Nanobody substitutions against a Eubacterium ASCH domain-containing protein

The starting design was a nanobody that sat against its target, an ASCH domain-containing protein from Eubacterium, mainly through CDR3. All structures and outcomes here were computed predictions, with nothing measured at the bench.

Target: MKAISIHQPWANYVVLGLKQYETRSWHTKIRGRVAIHAAKIKNLEYEEGMALGAIIGTVEITDCFPVELLRNSLSKDEIKRGDFSDGRYAWELKHPVYFEKPILLRGYQGFWNLDDNLLKQIEKQSGAC

Starting design: QVQLVESVGGLVQPGDSLRLSCAASGPIFHKLTIAWFRQVPGKEREFVSHITSGGRTNYADSVEGRFTISRDSAKRTVYLQMNTLAPEDTAAYYCAAAFLVRDSSGFEYFVLSWGQGTLVTVSS

Structure prediction before any mutation:
């Protein structure tokens, strides 16, 4: 399982099922379940209930579209919750899982691999039921 | 998914008090800021008050000292006690559930859900 960093509060939107597309300047061929790492934006203060520097859940990447193909199908809430500027790619997200206990971890750019101990912790919160 | 249900508002006279409630459903209530906004027809929705997940409160200057926001985590409910009501307080009142961020210019609300709105009328 790979991980990817998303800035708060958009990381919360993803794992709570309130954001169906993650947009980036780059296309991805990655599909399947990925871990969502929550990162802070420099110079912002976040309220105490918002997890930072942590894996906060998982989501399934199911497809990747140029944003231009989605423009007329997006809800107002989806547009407000992402950057859907021309030339970007939207990664379709399904089956979000939210973690009650954040897993503290430093983030990296792009996709990165998780060690076996982290994978075991993720499985305890994702697949126990 | 957070659903918010405001209490019924009312028609009151100047100087009266009224308490609004905002009941939240969903598992993440304890992680959210709950805010009250109000709107007069033809005007933009304006901030009234918020209470963070940690219980910190903030008030618009126009209501500070008259309104009190409080949170009951066991009932998943936020209350707005409105005292010394004036005709200027006449509006539709909306609760919102949000993630709260602060930058150098103030608070930013990342709203997940709005309540349906409740009308408060203070007769002139």
């Amino acid at each position: 399982m790979k991980a990817i960093s998303i800035h708060q509060p958009w990381a919360n939107y993803v794992v709570l099922g309130l954001k169906q597309y993650e947009t980036r300047s780059w296309h991805t061929k990655i599909r399947g379940r990925v871990a969502i790492h929550a990162a802070k934006i420099k110079n912002l203060e976040y309220e105490e209930g918002m997890a930072l520097g942590a894996i906060i859940g998982t989501v399934e990447i199911t497809d990747c579209f140029p944003v231009e193909l989605l423009r007329n199908s997006l809800s107002k809430d989806e547009i407000k919750r992402g950057d859907f500027s021309d030339g970007r790619y939207a990664w379709e997200l399904k089956h979000p899982v939210y973690f009650e206990k954040p897993i503290l971890l430093r983030g990296y750019q792009g996709f990165w691999n998780l060690d076996d101990n982290l994978l075991k912790q993720i499985e305890k919160q994702s697949g126990a039921c | 998914q957070v659903q918010l249900v405001e209490s019924v508002g009312g028609l009151v006279q100047p100087g009266d008090s009224l308490r609004l409630s905002c009941a939240a459903s969903g598992p993440i209530f304890h992680k959210l800021t709950i805010a009250w906004f109000r709107q007069v027809p033809g005007k933009e929705r304006e901030f009234v008050s918020h209470i963070t997940s940690g219980g910190r409160t903030n008030y618009a200057d126009s209501v500070e000292g008259r309104f009190t926001i409080s949170r009951d985590s066991a009932k998943r409910t936020v209350y707005l006690q409105m005292n010394t009501l004036a005709p200027e307080d006449t509006a539709a009142y909306y609760c919102a559930a949000a993630f709260l961020v602060r930058d150098s210019s103030g608070f930013e609300y990342f709203v997940l859900s709005w309540g349906q709105g409740t009308l408060v009328t203070v007769s002139s």

Numbering is sequential along each chain and follows no antibody scheme. In the binder's CDR3, Phe99, Phe110 and Leu112 covered a target patch of Pro9, Trp10, Asn12, Tyr13, Leu16, Leu18 and Met50, while Leu100 through Arg102 paired with the backbone of the target's acidic loop at Glu45 and Glu47. In the other CDRs, Ile28 touched target Leu16, Lys31 met target Tyr98, and Thr33 and Ser53 hydrogen-bonded to target Glu47. Each mutant was compared with its parent, the best design at that point.

Glu108Leu replaced a CDR3 glutamate that had no stable contact with the target. The predicted interaction gained strength over the starting design, and this mutant became the parent. The leucine found no lasting partner either, so contacts did not explain the gain, though shedding a negative charge may have helped near an acidic surface.

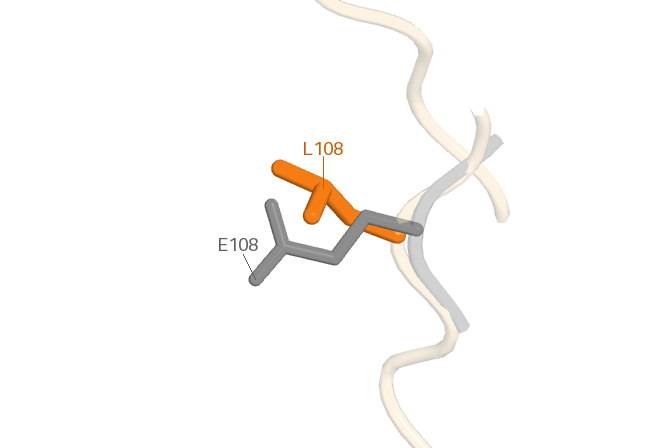
Glu108Leu, with the old side chain gray and the new one orange; target residues, blue in close-ups, are too distant to appear here. Each close-up shows one of several predicted models, with close polar atoms joined by dashes; some don't hold up in repeat predictions, and the text doesn't count them.

Arg56Asn removed a CDR2 arginine that formed a salt bridge with target Glu47. With it introduced, the computed verdict for binding was severe impairment. The binder could no longer be placed reliably, perhaps because a short, neutral amide could not supply the reach and charge of arginine.

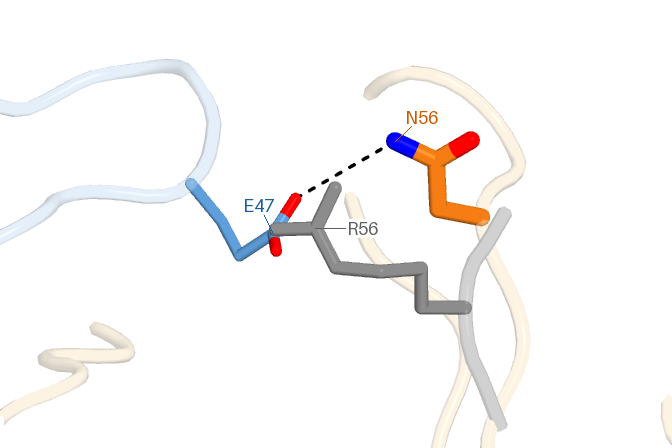
Arg56Asn beside target Glu47.

Lys31Arg/Arg56Lys/Val101Ile changed residues that touched target Gly49, Glu47 and Tyr46, respectively. Adding these substitutions was expected to make binding much weaker. Arg31 engaged target Tyr98 and Glu100, and Ile101 reached target Leu44, Tyr46 and Met50, but Lys56 had no steady partner and the backbone bond from binder Val111 to target Arg81 disappeared. Losing Arg56 was a plausible cause, though this mutant did not isolate it.

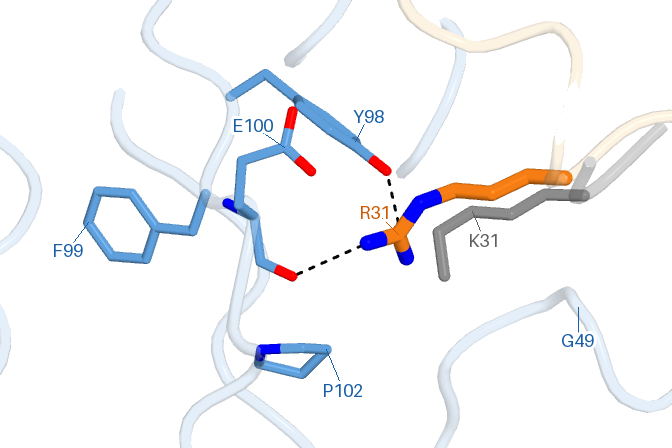
Lys31Arg with target Gly49, Tyr98, Phe99, Glu100 and Pro102.

Ser53Ile/Asp103Phe/Phe110Thr replaced a serine bonded to target Glu47, an aspartate grazing target Asn43 and Leu44, and a ring lying on target Pro9, Trp10 and Tyr13. Grafting the set onto the parent greatly loosened its modelled grip. Ile53 met target Glu48 and Phe103 met target Leu44, while Thr110 kept only Tyr13. The lost aromatic cover and the lost serine hydrogen bond may both have contributed.

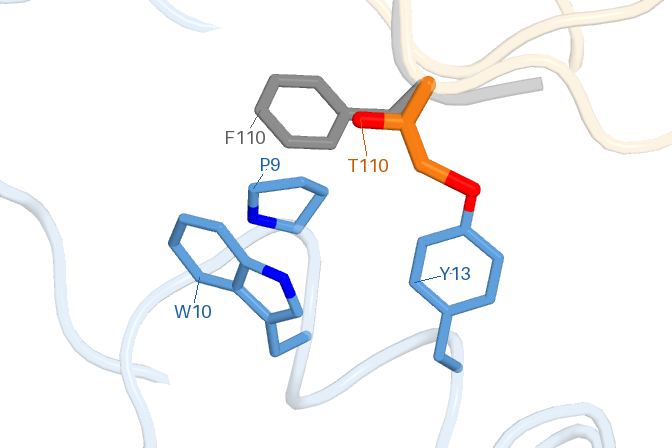
Phe110Thr with target Pro9, Trp10 and Tyr13.

Val101Ala trimmed a CDR3 side chain that rested on target Tyr46. With the binder so modified, its predicted affinity held steady, and the parent was retained. Alanine still touched Tyr46, and binder Leu108 gained target Leu44, while some contacts with target Pro9, Trp10 and Arg81 lapsed. The bulk of valine was apparently dispensable.

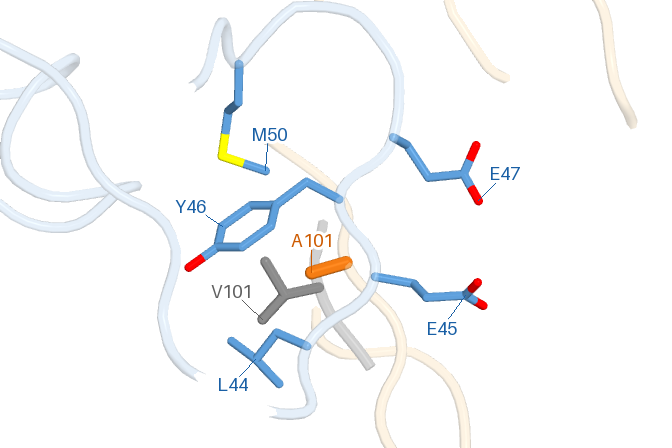
Val101Ala with target Leu44 through Glu47 and Met50.

Asp103Leu altered the CDR3 aspartate that grazed target Asn43 and Leu44. The mutant was dropped, as it was predicted to bind worse. Leucine settled against Leu44 and binder His30 bonded to target Glu100, but binder Phe110 left target Trp10 and binder Val111 released target Arg81. The new hydrophobic contact may have pulled the rest of CDR3 out of position.

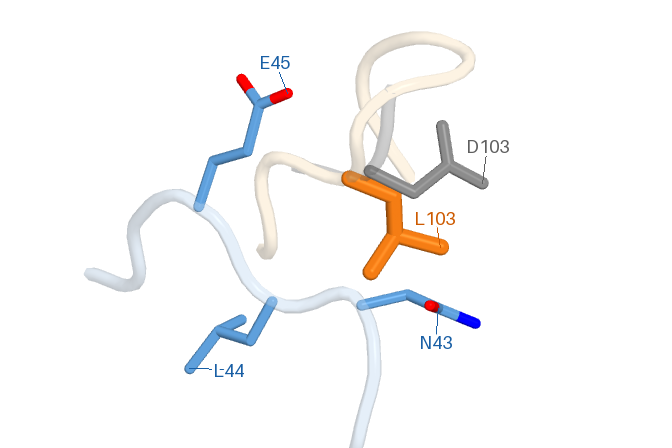
Asp103Leu near target Asn43, Leu44 and Glu45, with the old binder overlaid on the new pose.

Pro27Ala/Phe99Val/Val111Leu changed a CDR1 proline with no regular partner, the ring seated among target Pro9, Asn12, Leu16 and Met50, and the valine whose backbone bonded to target Arg81. The computed interaction lost a great deal of strength against the parent, and no dependable pose emerged. Valine probably could not fill the ring's place, although the other substitutions may have shared the blame.

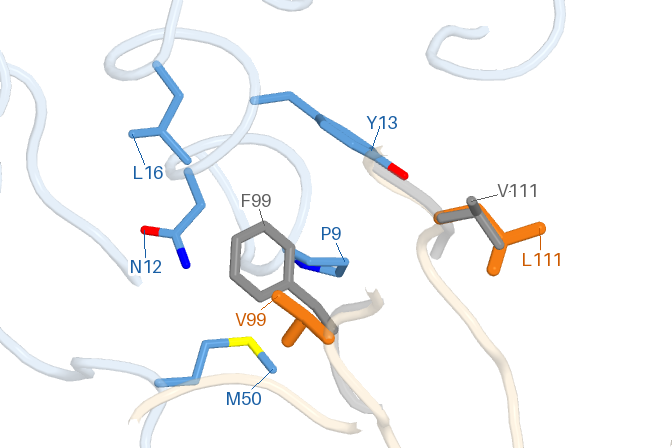
Phe99Val and Val111Leu overlaid on the earlier pose, with target Pro9, Asn12, Tyr13, Leu16 and Met50.

Lys31Arg/Phe99Leu/Asp103Tyr replaced that same ring, along with the lysine on target Gly49 and the aspartate near target Asn43 and Leu44. Once these were introduced, the forecast for binding was heavy impairment. The binder's placement was too uncertain to read contacts from. Leucine may have been a poor substitute for a flat aromatic face, but it was not tested alone.

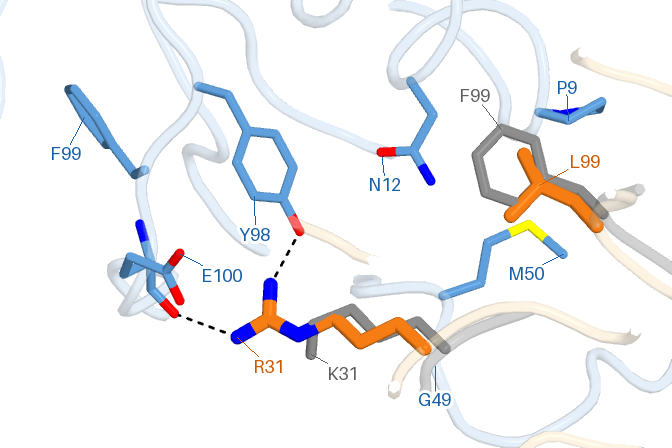
Phe99Leu and Lys31Arg with target residues including Pro9, Asn12, Gly49, Met50 and Tyr98.

Thr33Lys lengthened a CDR1 residue that only brushed target Glu47. Adding it was predicted to make binding far weaker, and the complex had no trustworthy arrangement. Although lysine complements glutamate in charge, there may have been too little room for it.

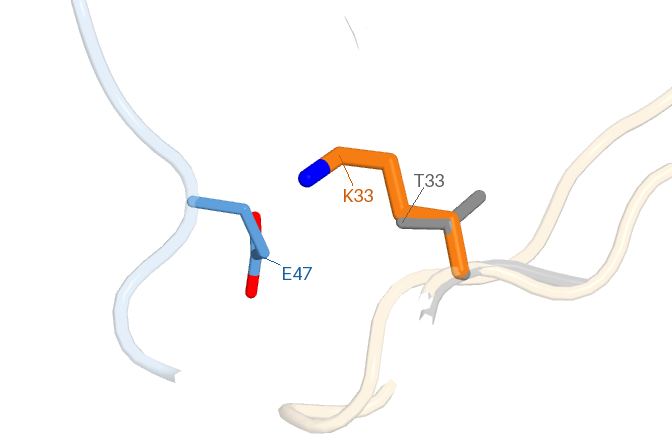
Thr33Lys overlaid on the earlier pose beside target Glu47.

Thr33Leu/Phe99Leu/Val101Ile altered the threonine near target Glu47, the ring on the target patch around Pro9 and Met50, and the valine on target Tyr46. Grafted onto the parent, the combination sharply loosened its predicted grip. No clear binding mode remained. Crowding at binder position 33 and poorer filling at 99 would both fit the earlier mutants, but could not be separated.

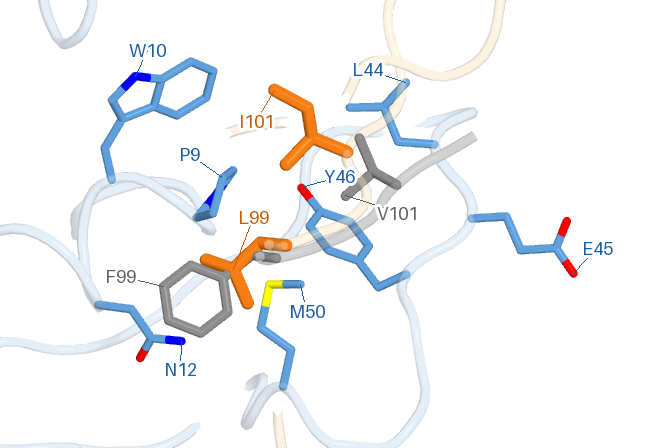
Phe99Leu and Val101Ile overlaid on the earlier pose, with target residues including Pro9, Asn12, Tyr46 and Met50.

Lys31Leu exchanged the CDR1 lysine that lay against target Gly49. Through this change the binder's computed affinity rose, and the mutant, which also carried Glu108Leu, became the parent. Leucine kept Gly49 and added target Leu16 and Tyr98, suggesting that a compact hydrophobic group suited this nonpolar spot. Elsewhere, binder Val101 gained target Met50, while binder Phe99 and Val111 let go of target Leu16 and Arg81, respectively.

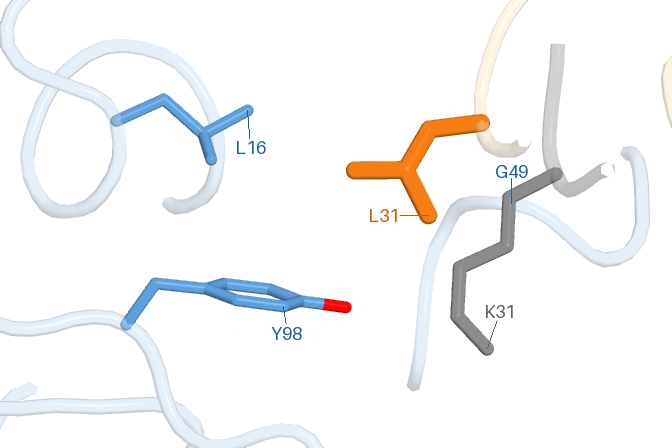
Lys31Leu with target Leu16, Gly49 and Tyr98.

Ser53Arg enlarged a CDR2 serine that now lightly touched target Glu48 and Gly49. This mutant was one to drop, with worse predicted binding. Arginine lay against both residues without forming a salt bridge, and binder Thr52 lost target Glu47. The added bulk seemingly disturbed its neighbor with no charge pairing in return.

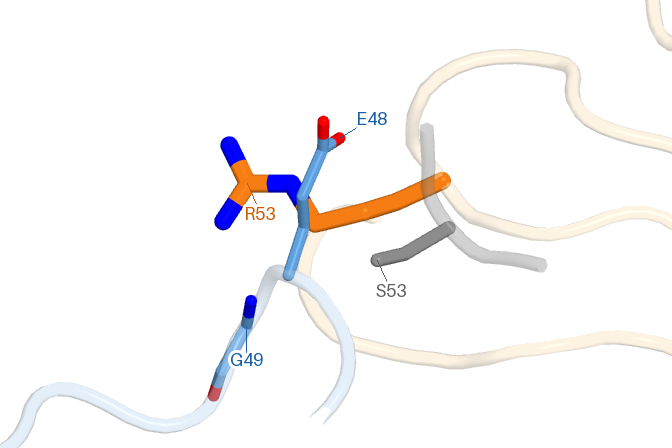
Ser53Arg with target Glu48 and Gly49.

Ser53Thr added just a methyl group to the same serine beside target Glu48 and Gly49. The modelled interaction lost much of the parent's strength, and the binder found no convincing position. Since the larger arginine did less harm, branching close to the backbone may have mattered more than size.

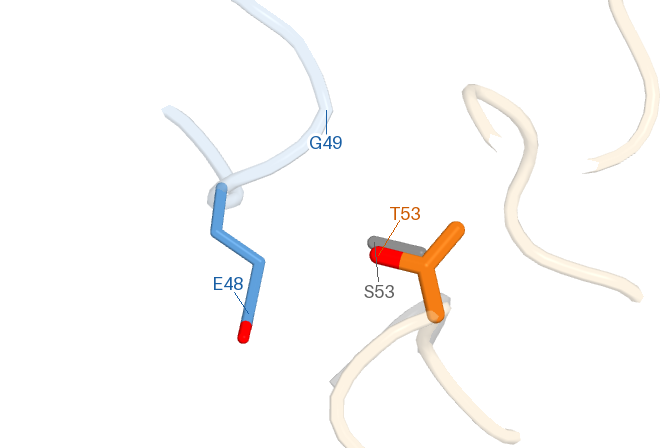
Ser53Thr overlaid on the earlier pose, with target Glu48 and Gly49.

Arg102Lys changed a CDR3 residue that held target Glu45 by both a backbone hydrogen bond and a salt bridge. With lysine introduced, the predicted verdict was impaired binding. The backbone bond survived but the salt bridge did not, suggesting that the charge pairing needed arginine's longer reach and broad guanidinium group.

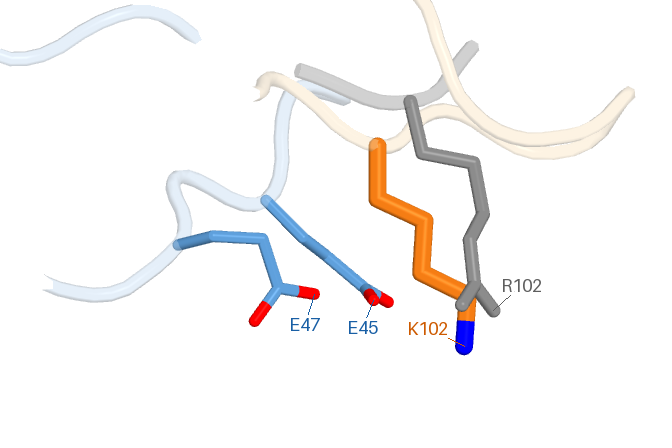
Arg102Lys with target Glu45 and Glu47.

Leu100Trp replaced a CDR3 leucine that leaned on target Glu47 and paired with its backbone. Adding it was expected to leave binding about the same, so the parent stayed. Tryptophan covered target Tyr46 and Glu47, but the backbone bond and binder Arg56's salt bridge were lost. New contacts from binder Ile28, Thr33 and Phe99 to target Leu18, Glu47 and Leu16, respectively, may have compensated.

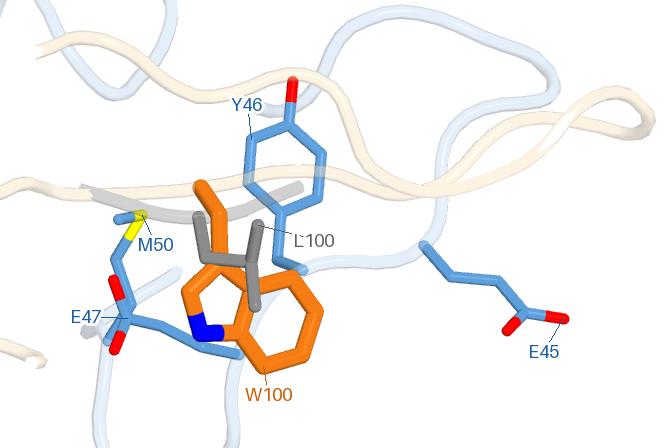
Leu100Trp with target Glu45, Tyr46, Glu47 and Met50.

Ile28Val shortened the CDR1 side chain resting on target Leu16. Grafting it onto the parent loosened the computed grip. Valine still reached Leu16, but target Glu47 traded its salt bridge with binder Arg56 for hydrogen bonds with binder Thr33 and Ser53, and binder Val101 left target Met50. The smaller residue may have let the binder settle less favorably.

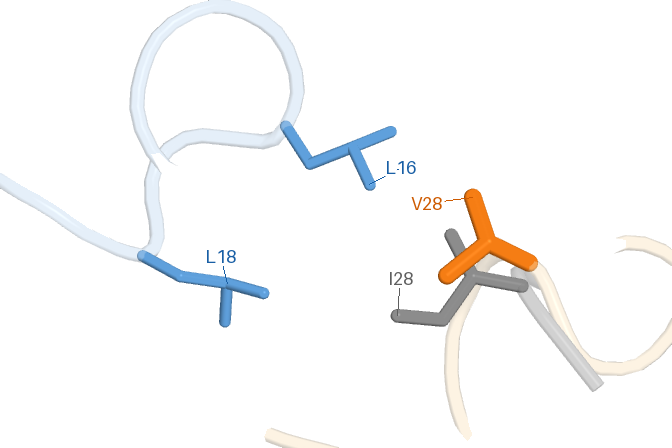
Ile28Val with target Leu16 and Leu18.

Val101Ala/Asp103Thr/Leu112Ile changed the valine on target Tyr46 and Met50, the aspartate skimming target Asn43 and Leu44, and a leucine that lay on target Tyr13 and Leu18 with its backbone bonded to target Arg81. With CDR3 modified this way, predicted affinity rose, and the substitutions were kept. Ile112 preserved the leucine's contacts, while Ala101 and Thr103 made only glancing ones. Binder Leu108 gained target Leu44, and binder Thr52 and Phe110 lost target Glu47 and Trp10, respectively. These shifts did not clearly explain the gain, and no single substitution could be credited.

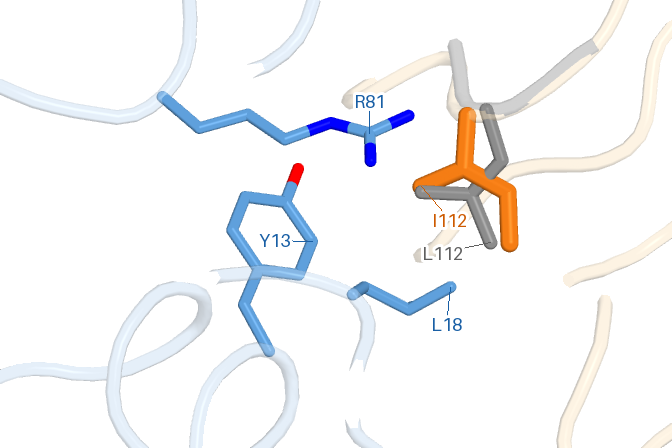
Leu112Ile with target Tyr13, Leu18 and Arg81.

The best design overall carried Lys31Leu/Val101Ala/Asp103Thr/Glu108Leu/Leu112Ile. It was predicted to bind far better than the starting design, and its interface was modelled with confidence.

Final design: QVQLVESVGGLVQPGDSLRLSCAASGPIFHLLTIAWFRQVPGKEREFVSHITSGGRTNYADSVEGRFTISRDSAKRTVYLQMNTLAPEDTAAYYCAAAFLARTSSGFLYFVISWGQGTLVTVSS

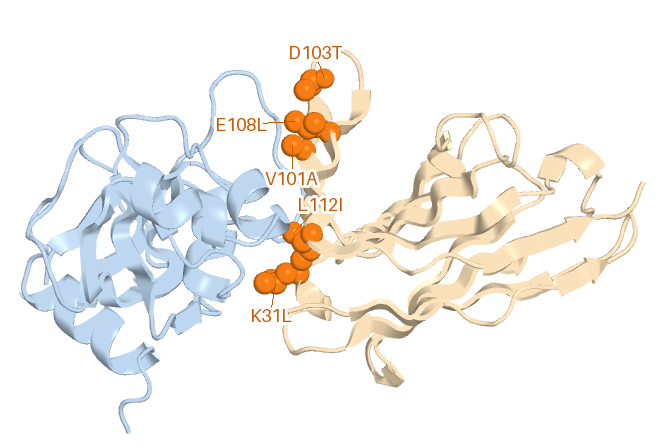
The final complex, with the target pale blue, the binder pale orange and the side chains that differ from the start as orange spheres.

Taken together, the predictions favored hydrophobic cover for the target surface around Pro9, Tyr13, Leu16, Leu18 and Met50. On the binder, that meant isoleucine at 28, leucine at 31, an aliphatic residue at 112 and probably phenylalanine at 99 and 110, although those rings were only ever replaced in combinations. The target's acidic loop was best served by binder Arg56 and Arg102, with backbone pairing from positions 100 and 102. In the final design, both arginines formed salt bridges with target Glu47, and Arg56 also reached target Glu48.

The predictions also preferred leucine to glutamate at binder position 108, and tolerated tryptophan at 100 and alanine at 101. They argued against enlarging Thr33 or Ser53, placing leucine at 103, or treating lysine as a stand-in for the arginines facing the acidic loop.